Substitutions in a minibinder against a DUF1064 protein

The target is a DUF1064 domain-containing protein from Bacteroidales.

Target sequence: MSLNKKMMQTKYFSNKIVTPFGKFDSKKEYYEFLRLKDMEKRGEISNLMLQPCFEIIPKLTKKVKVKLKTKVKYVDRVDEMAAHYTADFSYFLPNGQMVVCEVKSQGTILARDYPLRRKLVKQLFKKWNSEQGKEIYIFKEII

Starting binder, the first working design: QTRAERRRRRLSPKARAELFKYEPQLYFLRQVAAVAKNSNLRRQYQRLVRQVQEKIQRLLRAQ

Predicted starting complex, target first:
Amino acid sequence: MSLNKKMMQTKYFSNKIVTPFGKFDSKKEYYEFLRLKDMEKRGEISNLMLQPCFEIIPKLTKKVKVKLKTKVKYVDRVDEMAAHYTADFSYFLPNGQMVVCEVKSQGTILARDYPLRRKLVKQLFKKWNSEQGKEIYIFKEII
Amino acid sequence: QTRAERRRRRLSPKARAELFKYEPQLYFLRQVAAVAKNSNLRRQYQRLVRQVQEKIQRLLRAQ
């Protein structure tokens, strides 16, 4: 097998889909995007967003003692960086609800930290919904 | 009371329901804008923030 043929075969076995709308991690994700885009055109959803990223665990700071010439000062330093979640899509429903959507693929299923990240997003949305007094934020998995 | 506060208090139940729809959307858009990883995404999210803010301001002005 020549190097060029081997490179082409590797390229053909890639799950990534390159489209005019960007790269998608799988055909399943791309087909869901097309479905959602059509729904947006019909007004059934609005503000379709790709790869929305938001904080799920805020950064942790600590007080660090700093000695100056004449006094001691306590300043904040980063102890732990924030953690973020990136979903496949998000969009708004006409009733004001918001959906954050994850299209599960073989790669997503095999990711070791996905179950923890999913739990953290669900806890975050439970907190946000409690603050609103109603069910606004919805986490949706497409299996 | 400020002019904006008086307008909020005079909103009809229908207008108030619209406001409650847009305020959580604005909150989420601000969350994603705050951590946008590149300038194209940040600009896109900031445009959406402005669009929702305009809808809120129109609701407040129409009363």

All structures and binding effects here are computed predictions, not experimental findings.

Trial 1. In the binder's second helix, Pro24 rests on target Ile136 and hydrogen-bonds through its backbone to target Tyr137, while Gln25 meets target Phe92. What does Pro24Leu/Gln25Asn do to target engagement?

Result: Probably much weaker engagement, with no reliable placement of the binder. The shorter Asn may fall short of target Phe92, but either substitution could be responsible.

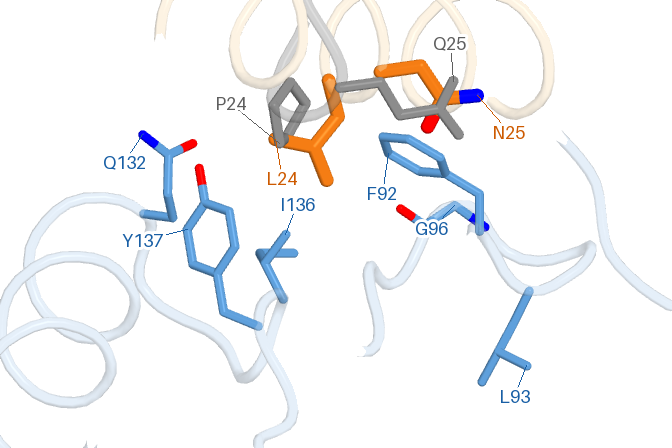
Pro24Leu/Gln25Asn near target Phe92, Ile136 and Tyr137, with old side chains gray, new ones orange and target residues blue. The close-ups each come from a single predicted structure, whose polar contacts are dashed; the discussion ignores those that don't recur across predictions.

Trial 2. Binder Lys21 hydrogen-bonds to the target's Pro94 backbone and touches Asn95 and Gly96. Binder Val35 lies against target Cys53, Phe54 and His84. Does Lys21Glu/Gln25Arg/Val35Asp hurt binding?

Result: Yes, predicted binding suffers. Arg25 still meets target Phe92, and Asp35 hydrogen-bonds to target His84 but leaves Phe54. Glu21 keeps only target Gly96, since a carboxylate cannot donate lysine's hydrogen bond. The losses may outweigh the new bond.

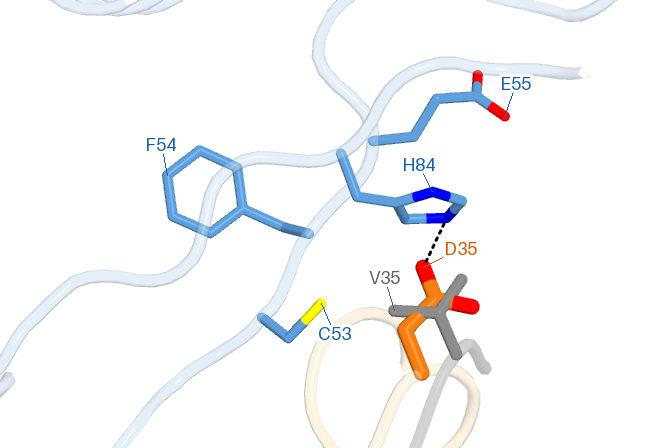
Val35Asp beside target Cys53, Phe54 and His84.

Trial 3. Binder Tyr27 leans on target Trp128. Is Lys21Pro/Gln25His/Tyr27Gln, which also replaces the residues facing target Pro94 and Phe92, worse than the working design?

Result: Yes, it is predicted to be worse. His25 gains a hydrogen bond to the target's Gly96 backbone, but Pro21 loses the one to Pro94. Gln27 abandons target Trp128 and only grazes Gln132 and Tyr137, suggesting that a flexible amide replaces a ring poorly here.

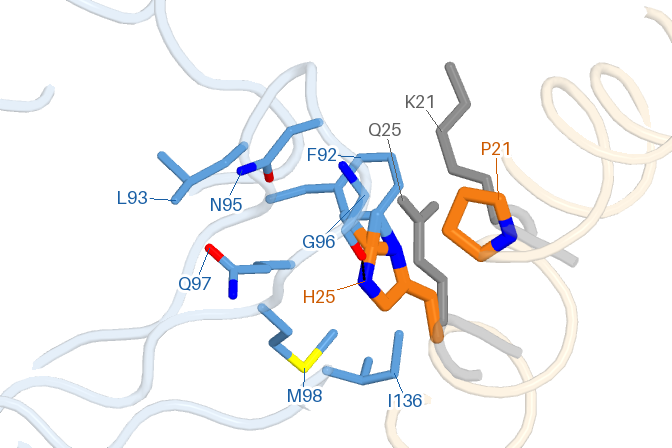
Gln25His and Lys21Pro near target Phe92, Asn95 and Gly96.

Trial 4. Binder Val32 sits against target Phe54, and Lys21 reaches the target's Pro94 loop. How does Lys21Leu/Val32His affect engagement?

Result: The prediction is far weaker engagement and no dependable complex. Histidine may be too large and polar for valine's place, though leucine also gives up a hydrogen bond.

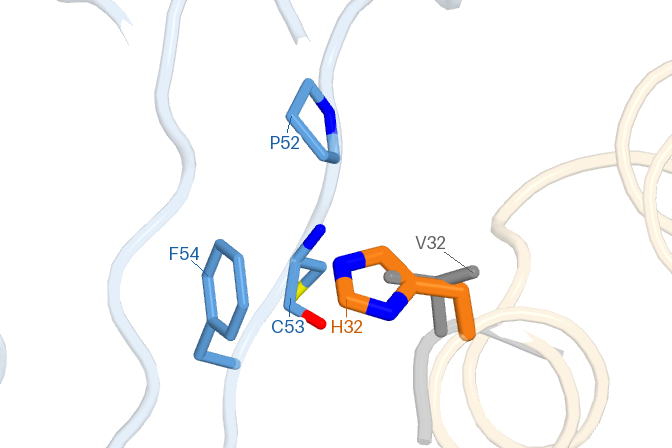
Val32His beside target Pro52, Cys53 and Phe54.

Trial 5. Binder Tyr27 touches target Trp128, and Val35 covers target Cys53, Phe54 and His84. Would Tyr27Trp/Val35Asn harm binding?

Result: Yes, modelled binding declines. Trp27 stays on target Trp128 and Asn35 hydrogen-bonds to target His84. However, binder positions 32 and 35 both leave target Phe54, and binder Gln31 leaves target Trp128. The larger ring may shift the helix, but its effect is not isolated.

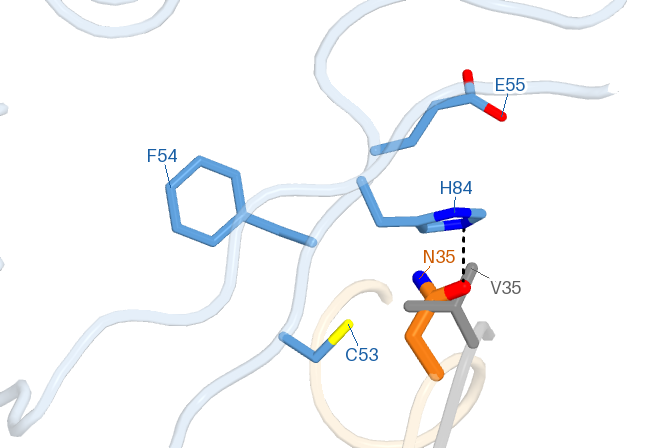
Val35Asn near target Cys53, Phe54 and His84.

Trial 6. Binder Phe28 nestles among target Met49, Phe54, Ser90, Met98, Val100 and Trp128. Binder Leu29 touches target Met49 and Phe92, while the binder's Gln51, in helix three, has no lasting contact. Does Phe28Lys/Leu29Met/Gln51Tyr bind less well than the working design?

Result: Yes, far less well by prediction, and no credible pose emerges. Putting a charge into a largely hydrophobic pocket is the likeliest cause.

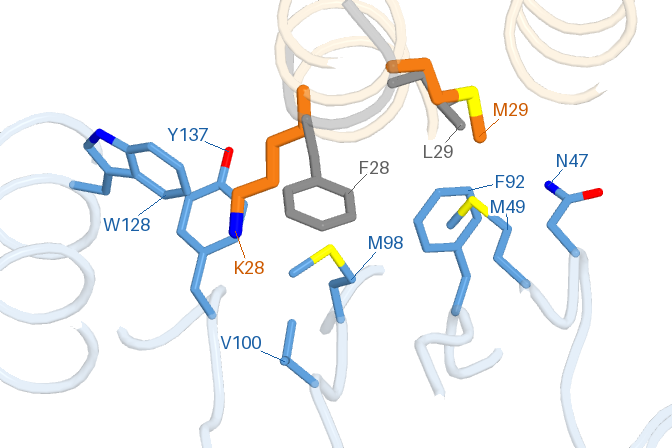
Phe28Lys/Leu29Met laid onto the earlier pose, near target Met49, Phe92, Met98 and Trp128.

Trial 7. Binder Pro24 touches target Ile136 and Tyr137, and Tyr45, in helix three, covers target Met49. What follows for engagement from Pro24Asn/Tyr45Arg?

Result: Probably much weaker engagement. Asn24 keeps proline's contacts and adds target Gln132, while Arg45 still touches target Met49 and bonds to the Leu50 backbone. Yet binder Phe28 and Leu29 both lose target Met49, and Phe28 also loses target Trp128. Removing the tyrosine ring may loosen this hydrophobic cluster.

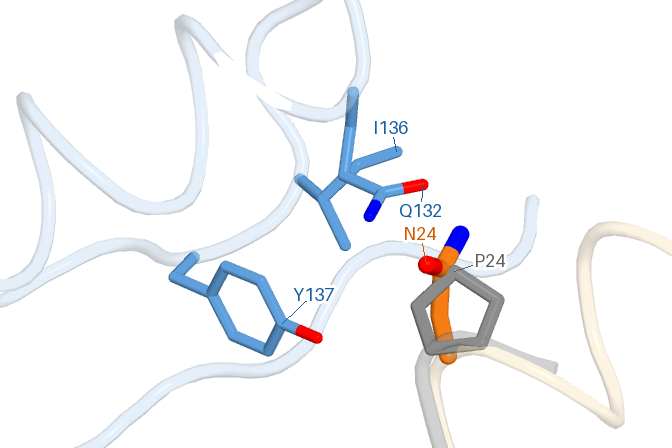
Pro24Asn beside target Gln132, Ile136 and Tyr137.

Trial 8. Binder Gln25 meets target Phe92, Phe28 occupies the hydrophobic pocket, and Gln31 touches target Trp128. Is Gln25Val/Phe28Gln/Gln31Ala damaging to binding?

Result: Yes, predicted binding suffers badly, and the binder finds no settled position. As with lysine, a polar replacement for the ring at 28 is the main suspect, although other substitutions accompany both.

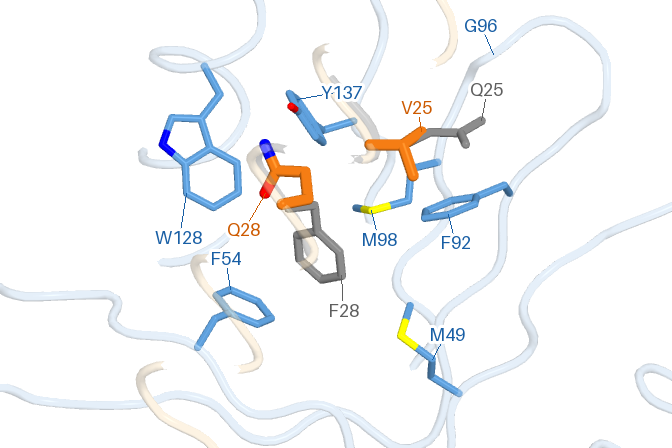
Phe28Gln and Gln25Val laid onto the earlier pose, near target Met49, Phe54, Phe92 and Met98.

Trial 9. Binder Lys21, Gln31 and Val32 touch target Pro94, Trp128 and Phe54, respectively. Is Lys21Ile/Gln31Ala/Val32Ala a poorer binder than the working design?

Result: Yes, it is computed to be far poorer, with no trustworthy pose. The alanines probably leave gaps against the target's aromatic rings, and isoleucine cannot supply lysine's hydrogen bond.

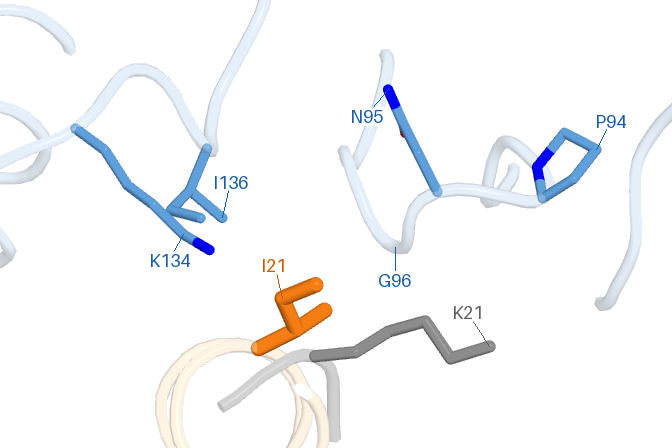
Lys21Ile near target Pro94, Asn95 and Gly96.

Trial 10. Binder Tyr27 rests on target Trp128, and Phe28 sits in the pocket that includes target Ser90. What is the consequence of Tyr27Phe/Phe28Tyr for engagement?

Result: Probably stronger engagement, and this becomes the working design. Phe27 keeps target Trp128. Tyr28 hydrogen-bonds to target Ser90 and retains Met49, Phe54, Met98 and Val100, exchanging Trp128 for Phe92 and Tyr137. Its hydroxyl plausibly satisfies a polar group in the pocket while the ring preserves the packing, though Phe27 may also contribute.

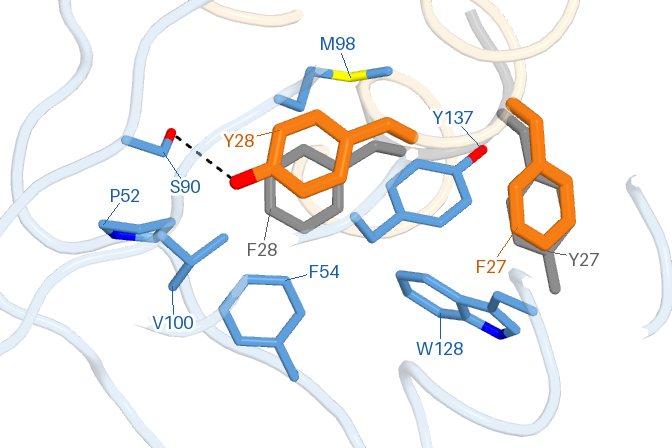
Phe28Tyr and Tyr27Phe among target Phe54, Ser90, Met98, Trp128 and Tyr137.

Trial 11. Binder Pro24 now touches target Gln132 and keeps its backbone bond to Tyr137, while Gln25 meets target Phe92 and Met98. Does Pro24Tyr/Gln25Glu hurt binding?

Result: Yes, predicted binding falls sharply. Tyr24 adds target Ile136, but Glu25 loses target Met98, and binder Tyr45 loses a hydrogen bond to the target's Leu50 backbone. A charge beside hydrophobic residues may be costly, though these modest changes hardly explain so large a drop.

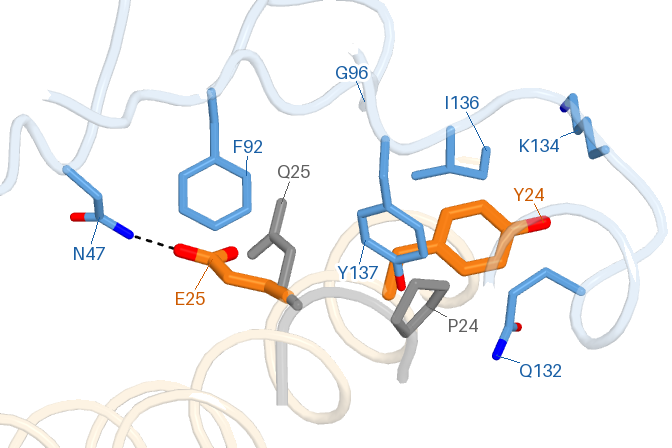
Pro24Tyr/Gln25Glu near target Phe92, Gln132, Ile136 and Tyr137.

Trial 12. Binder Pro24 sits by target Gln132 and Tyr137, and Leu41, in helix three, only brushes target Leu50 and Gln51. Is Pro24Asn/Leu41Lys worse than the working design?

Result: No, it is predicted to be better, and both substitutions carry forward. Asn24 adds hydrogen bonds to target Gln132 and Tyr137 and touches Ile136, while Lys41 bonds to the target's Leu50 backbone. Binder Phe20 also settles onto target Gln132 and Ile136. The new polar pairings probably help. Trial 7's loss may therefore reflect Tyr45Arg or the different surrounding sequence.

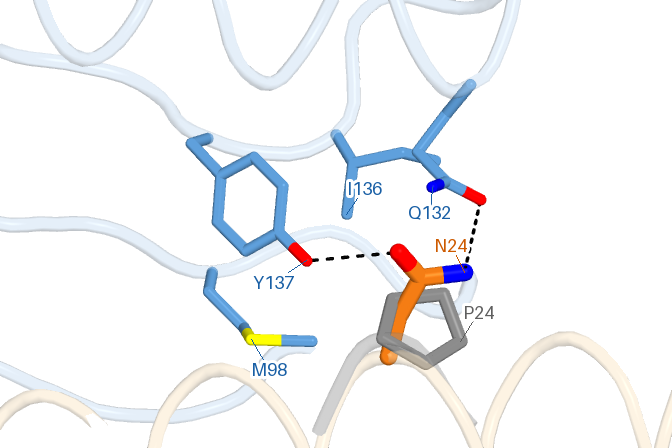
Pro24Asn near target Gln132, Ile136 and Tyr137.

Trial 13. In helix two, binder Phe20 lies on target Gln132, Lys134 and Ile136, and Phe27 on target Trp128 and Tyr137. How does engagement respond to Phe20Leu/Phe27Met?

Result: It is expected to weaken. Leu20 holds no lasting contact, Met27 only skims target Gln132 and Tyr137, and binder Asn24 loses a hydrogen bond to Tyr137. Broad rings seem to cover this surface better than aliphatic chains.

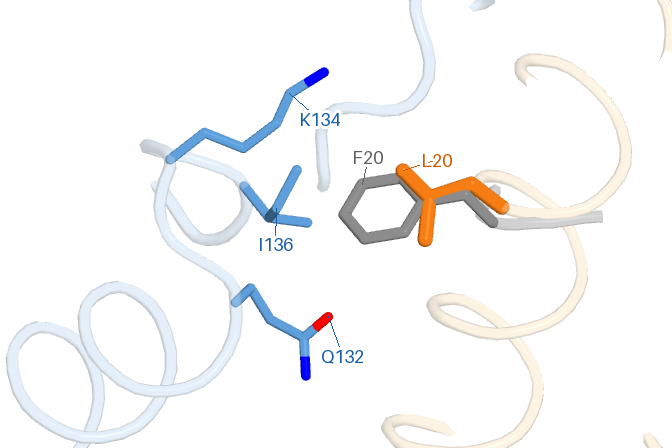
Phe20Leu beside target Gln132, Lys134 and Ile136.

Trial 14. Binder Phe20 covers target Gln132, Lys134 and Ile136, and Val32 abuts target Phe54. Would binding suffer with Phe20Tyr/Val32Trp?

Result: Yes, severely in the prediction, which yields no convincing complex. Tyrosine adds only a hydroxyl, so crowding by tryptophan is the likelier cause, consistent with the histidine variant at 32.

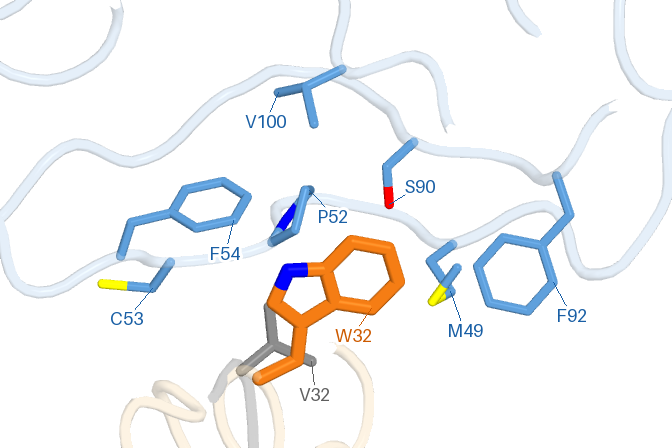
Val32Trp laid onto the earlier pose, near target Met49, Pro52 and Phe54.

Trial 15. Binder Gln31 touches target Trp128, Val35 meets target Cys53, Phe54 and His84, and binder Leu48, in helix three, grazes target Asn47. Does Gln31Val/Val35Asn/Leu48Phe bind less well than the working design?

Result: No, predicted binding improves, and this becomes the working design. Val31 offers target Trp128 a nonpolar surface, and Phe48 reaches target Asn47 and Met49. Asn35 hydrogen-bonds to target His84 while keeping Cys53 and, unlike in trial 5, Phe54. Binder Lys37 gains a bond to target Thr86. Adding polar bonds without sacrificing packing may explain the gain, which cannot be assigned to one substitution.

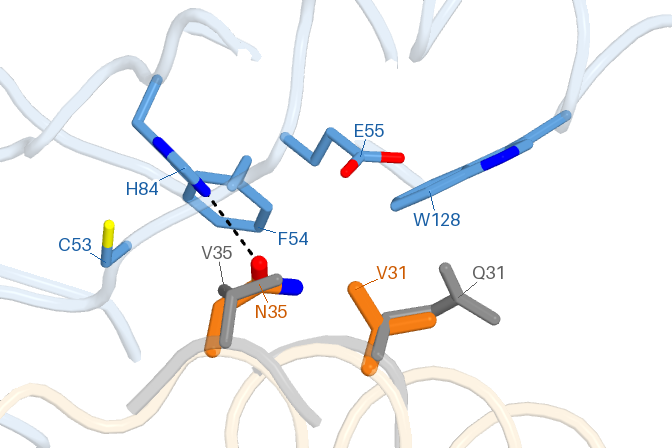
Val35Asn and Gln31Val near target Cys53, Phe54, His84 and Trp128.

Trial 16. Binder Leu29 touches target Phe92, and Phe48 covers target Asn47 and Met49. What does Leu29Trp/Phe48Met mean for engagement?

Result: Probably far weaker engagement, with no reliable pose. Tryptophan may overfill the space by target Phe92, and methionine removes a ring from beside target Met49.

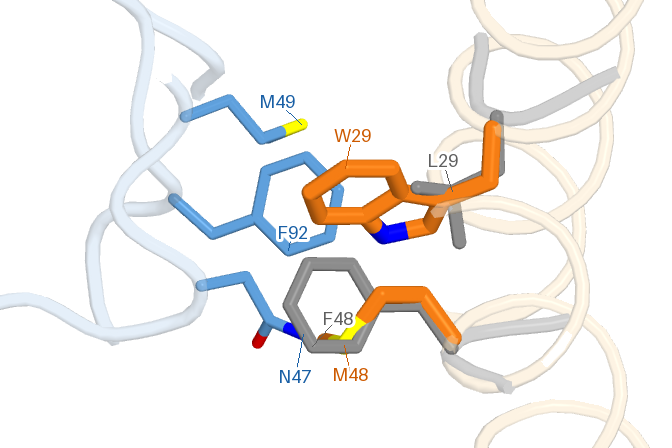
Phe48Met and Leu29Trp laid onto the earlier pose, near target Asn47, Met49 and Phe92.

Trial 17. Binder Asn24 hydrogen-bonds to target Gln132 and Tyr137, Leu29 meets target Phe92, and Lys37, in a binder loop, touches target Cys53 and bonds to Thr86. Does Asn24Arg/Leu29Val/Lys37Arg hurt binding?

Result: Yes, modelled binding suffers greatly, and the binder's position becomes uncertain. Arg24 may be too long for asparagine's bonds, and Val29 too short to reach target Phe92.

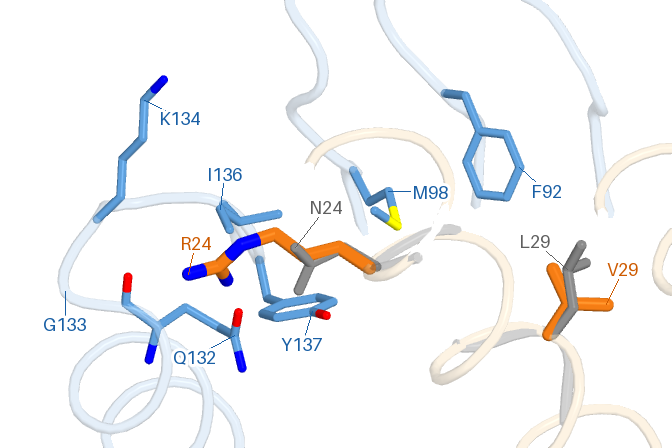
Asn24Arg and Leu29Val laid onto the earlier pose, near target Phe92, Gln132, Lys134 and Tyr137.

Trial 18. Binder Asn24 bonds to target Gln132 and Tyr137, and Lys41 to the target's Leu50 backbone. Is Asn24Arg/Lys41Ser worse than the working design?

Result: Yes, it is predicted to be far worse. Arg24 trades asparagine's bonds for one to the target's Asn95 backbone and comes close to the like-charged target Lys134. Ser41 makes no lasting contact, and binder Phe20 leaves target Gln132 and Ile136. Charge repulsion and lost hydrogen bonds probably both contribute.

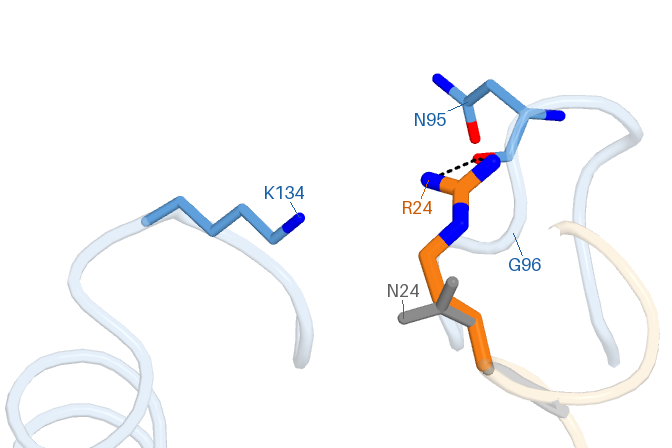
Asn24Arg near target Asn95, Gly96 and Lys134, with the old binder laid onto the new pose.

The best design comes from trial 15 and carries Pro24Asn/Tyr27Phe/Phe28Tyr/Gln31Val/Val35Asn/Leu41Lys/Leu48Phe. It is predicted to bind far better than the start, with a confidently modelled interface.

Final sequence: QTRAERRRRRLSPKARAELFKYENQLFYLRVVAANAKNSNKRRQYQRFVRQVQEKIQRLLRAQ

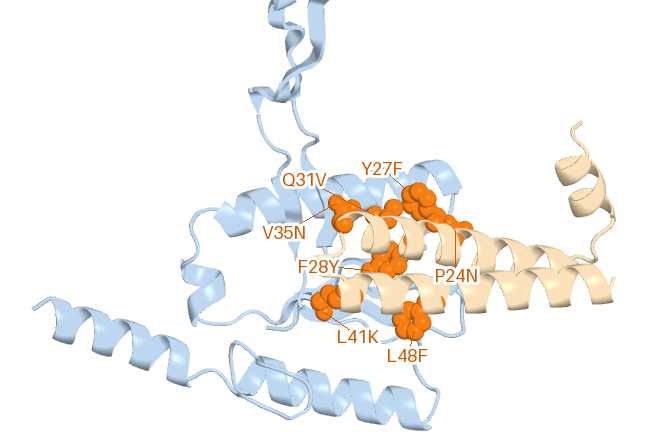
The final complex, with the target pale blue, the binder pale orange and side chains that differ from the start as orange spheres.

Because the substitutions came in groups, preferences at single positions remain inferences. The predictions favor an interface carried by the binder's second helix and centered on a ring at 28, preferably tyrosine, which fills the target's hydrophobic pocket and bonds to its Ser90. Around it, they favor phenylalanine at 20 by target Ile136 and at 27 by target Trp128, glutamine at 25 and leucine at 29 against target Phe92, and compact valines at 31 and 32 against target Trp128 and Phe54. From helix three, rings at 45 and 48 cover target Met49.

At the edges, the predictions favor hydrogen-bonding side chains: asparagine at 24 for target Gln132 and Tyr137, asparagine at 35 for target His84, and lysines at 37 and 41 for target Thr86 and the Leu50 backbone. Every variant replacing binder Lys21, beside target Gly96, fares worse.

The predictions argue against lysine or glutamine at 28, bulky rings at 29 or 32, alanines at 31 and 32, arginine at 24 near target Lys134, and giving up the rings at 20, 27 or 45. A new hydrogen bond seldom appears to compensate for lost hydrophobic packing.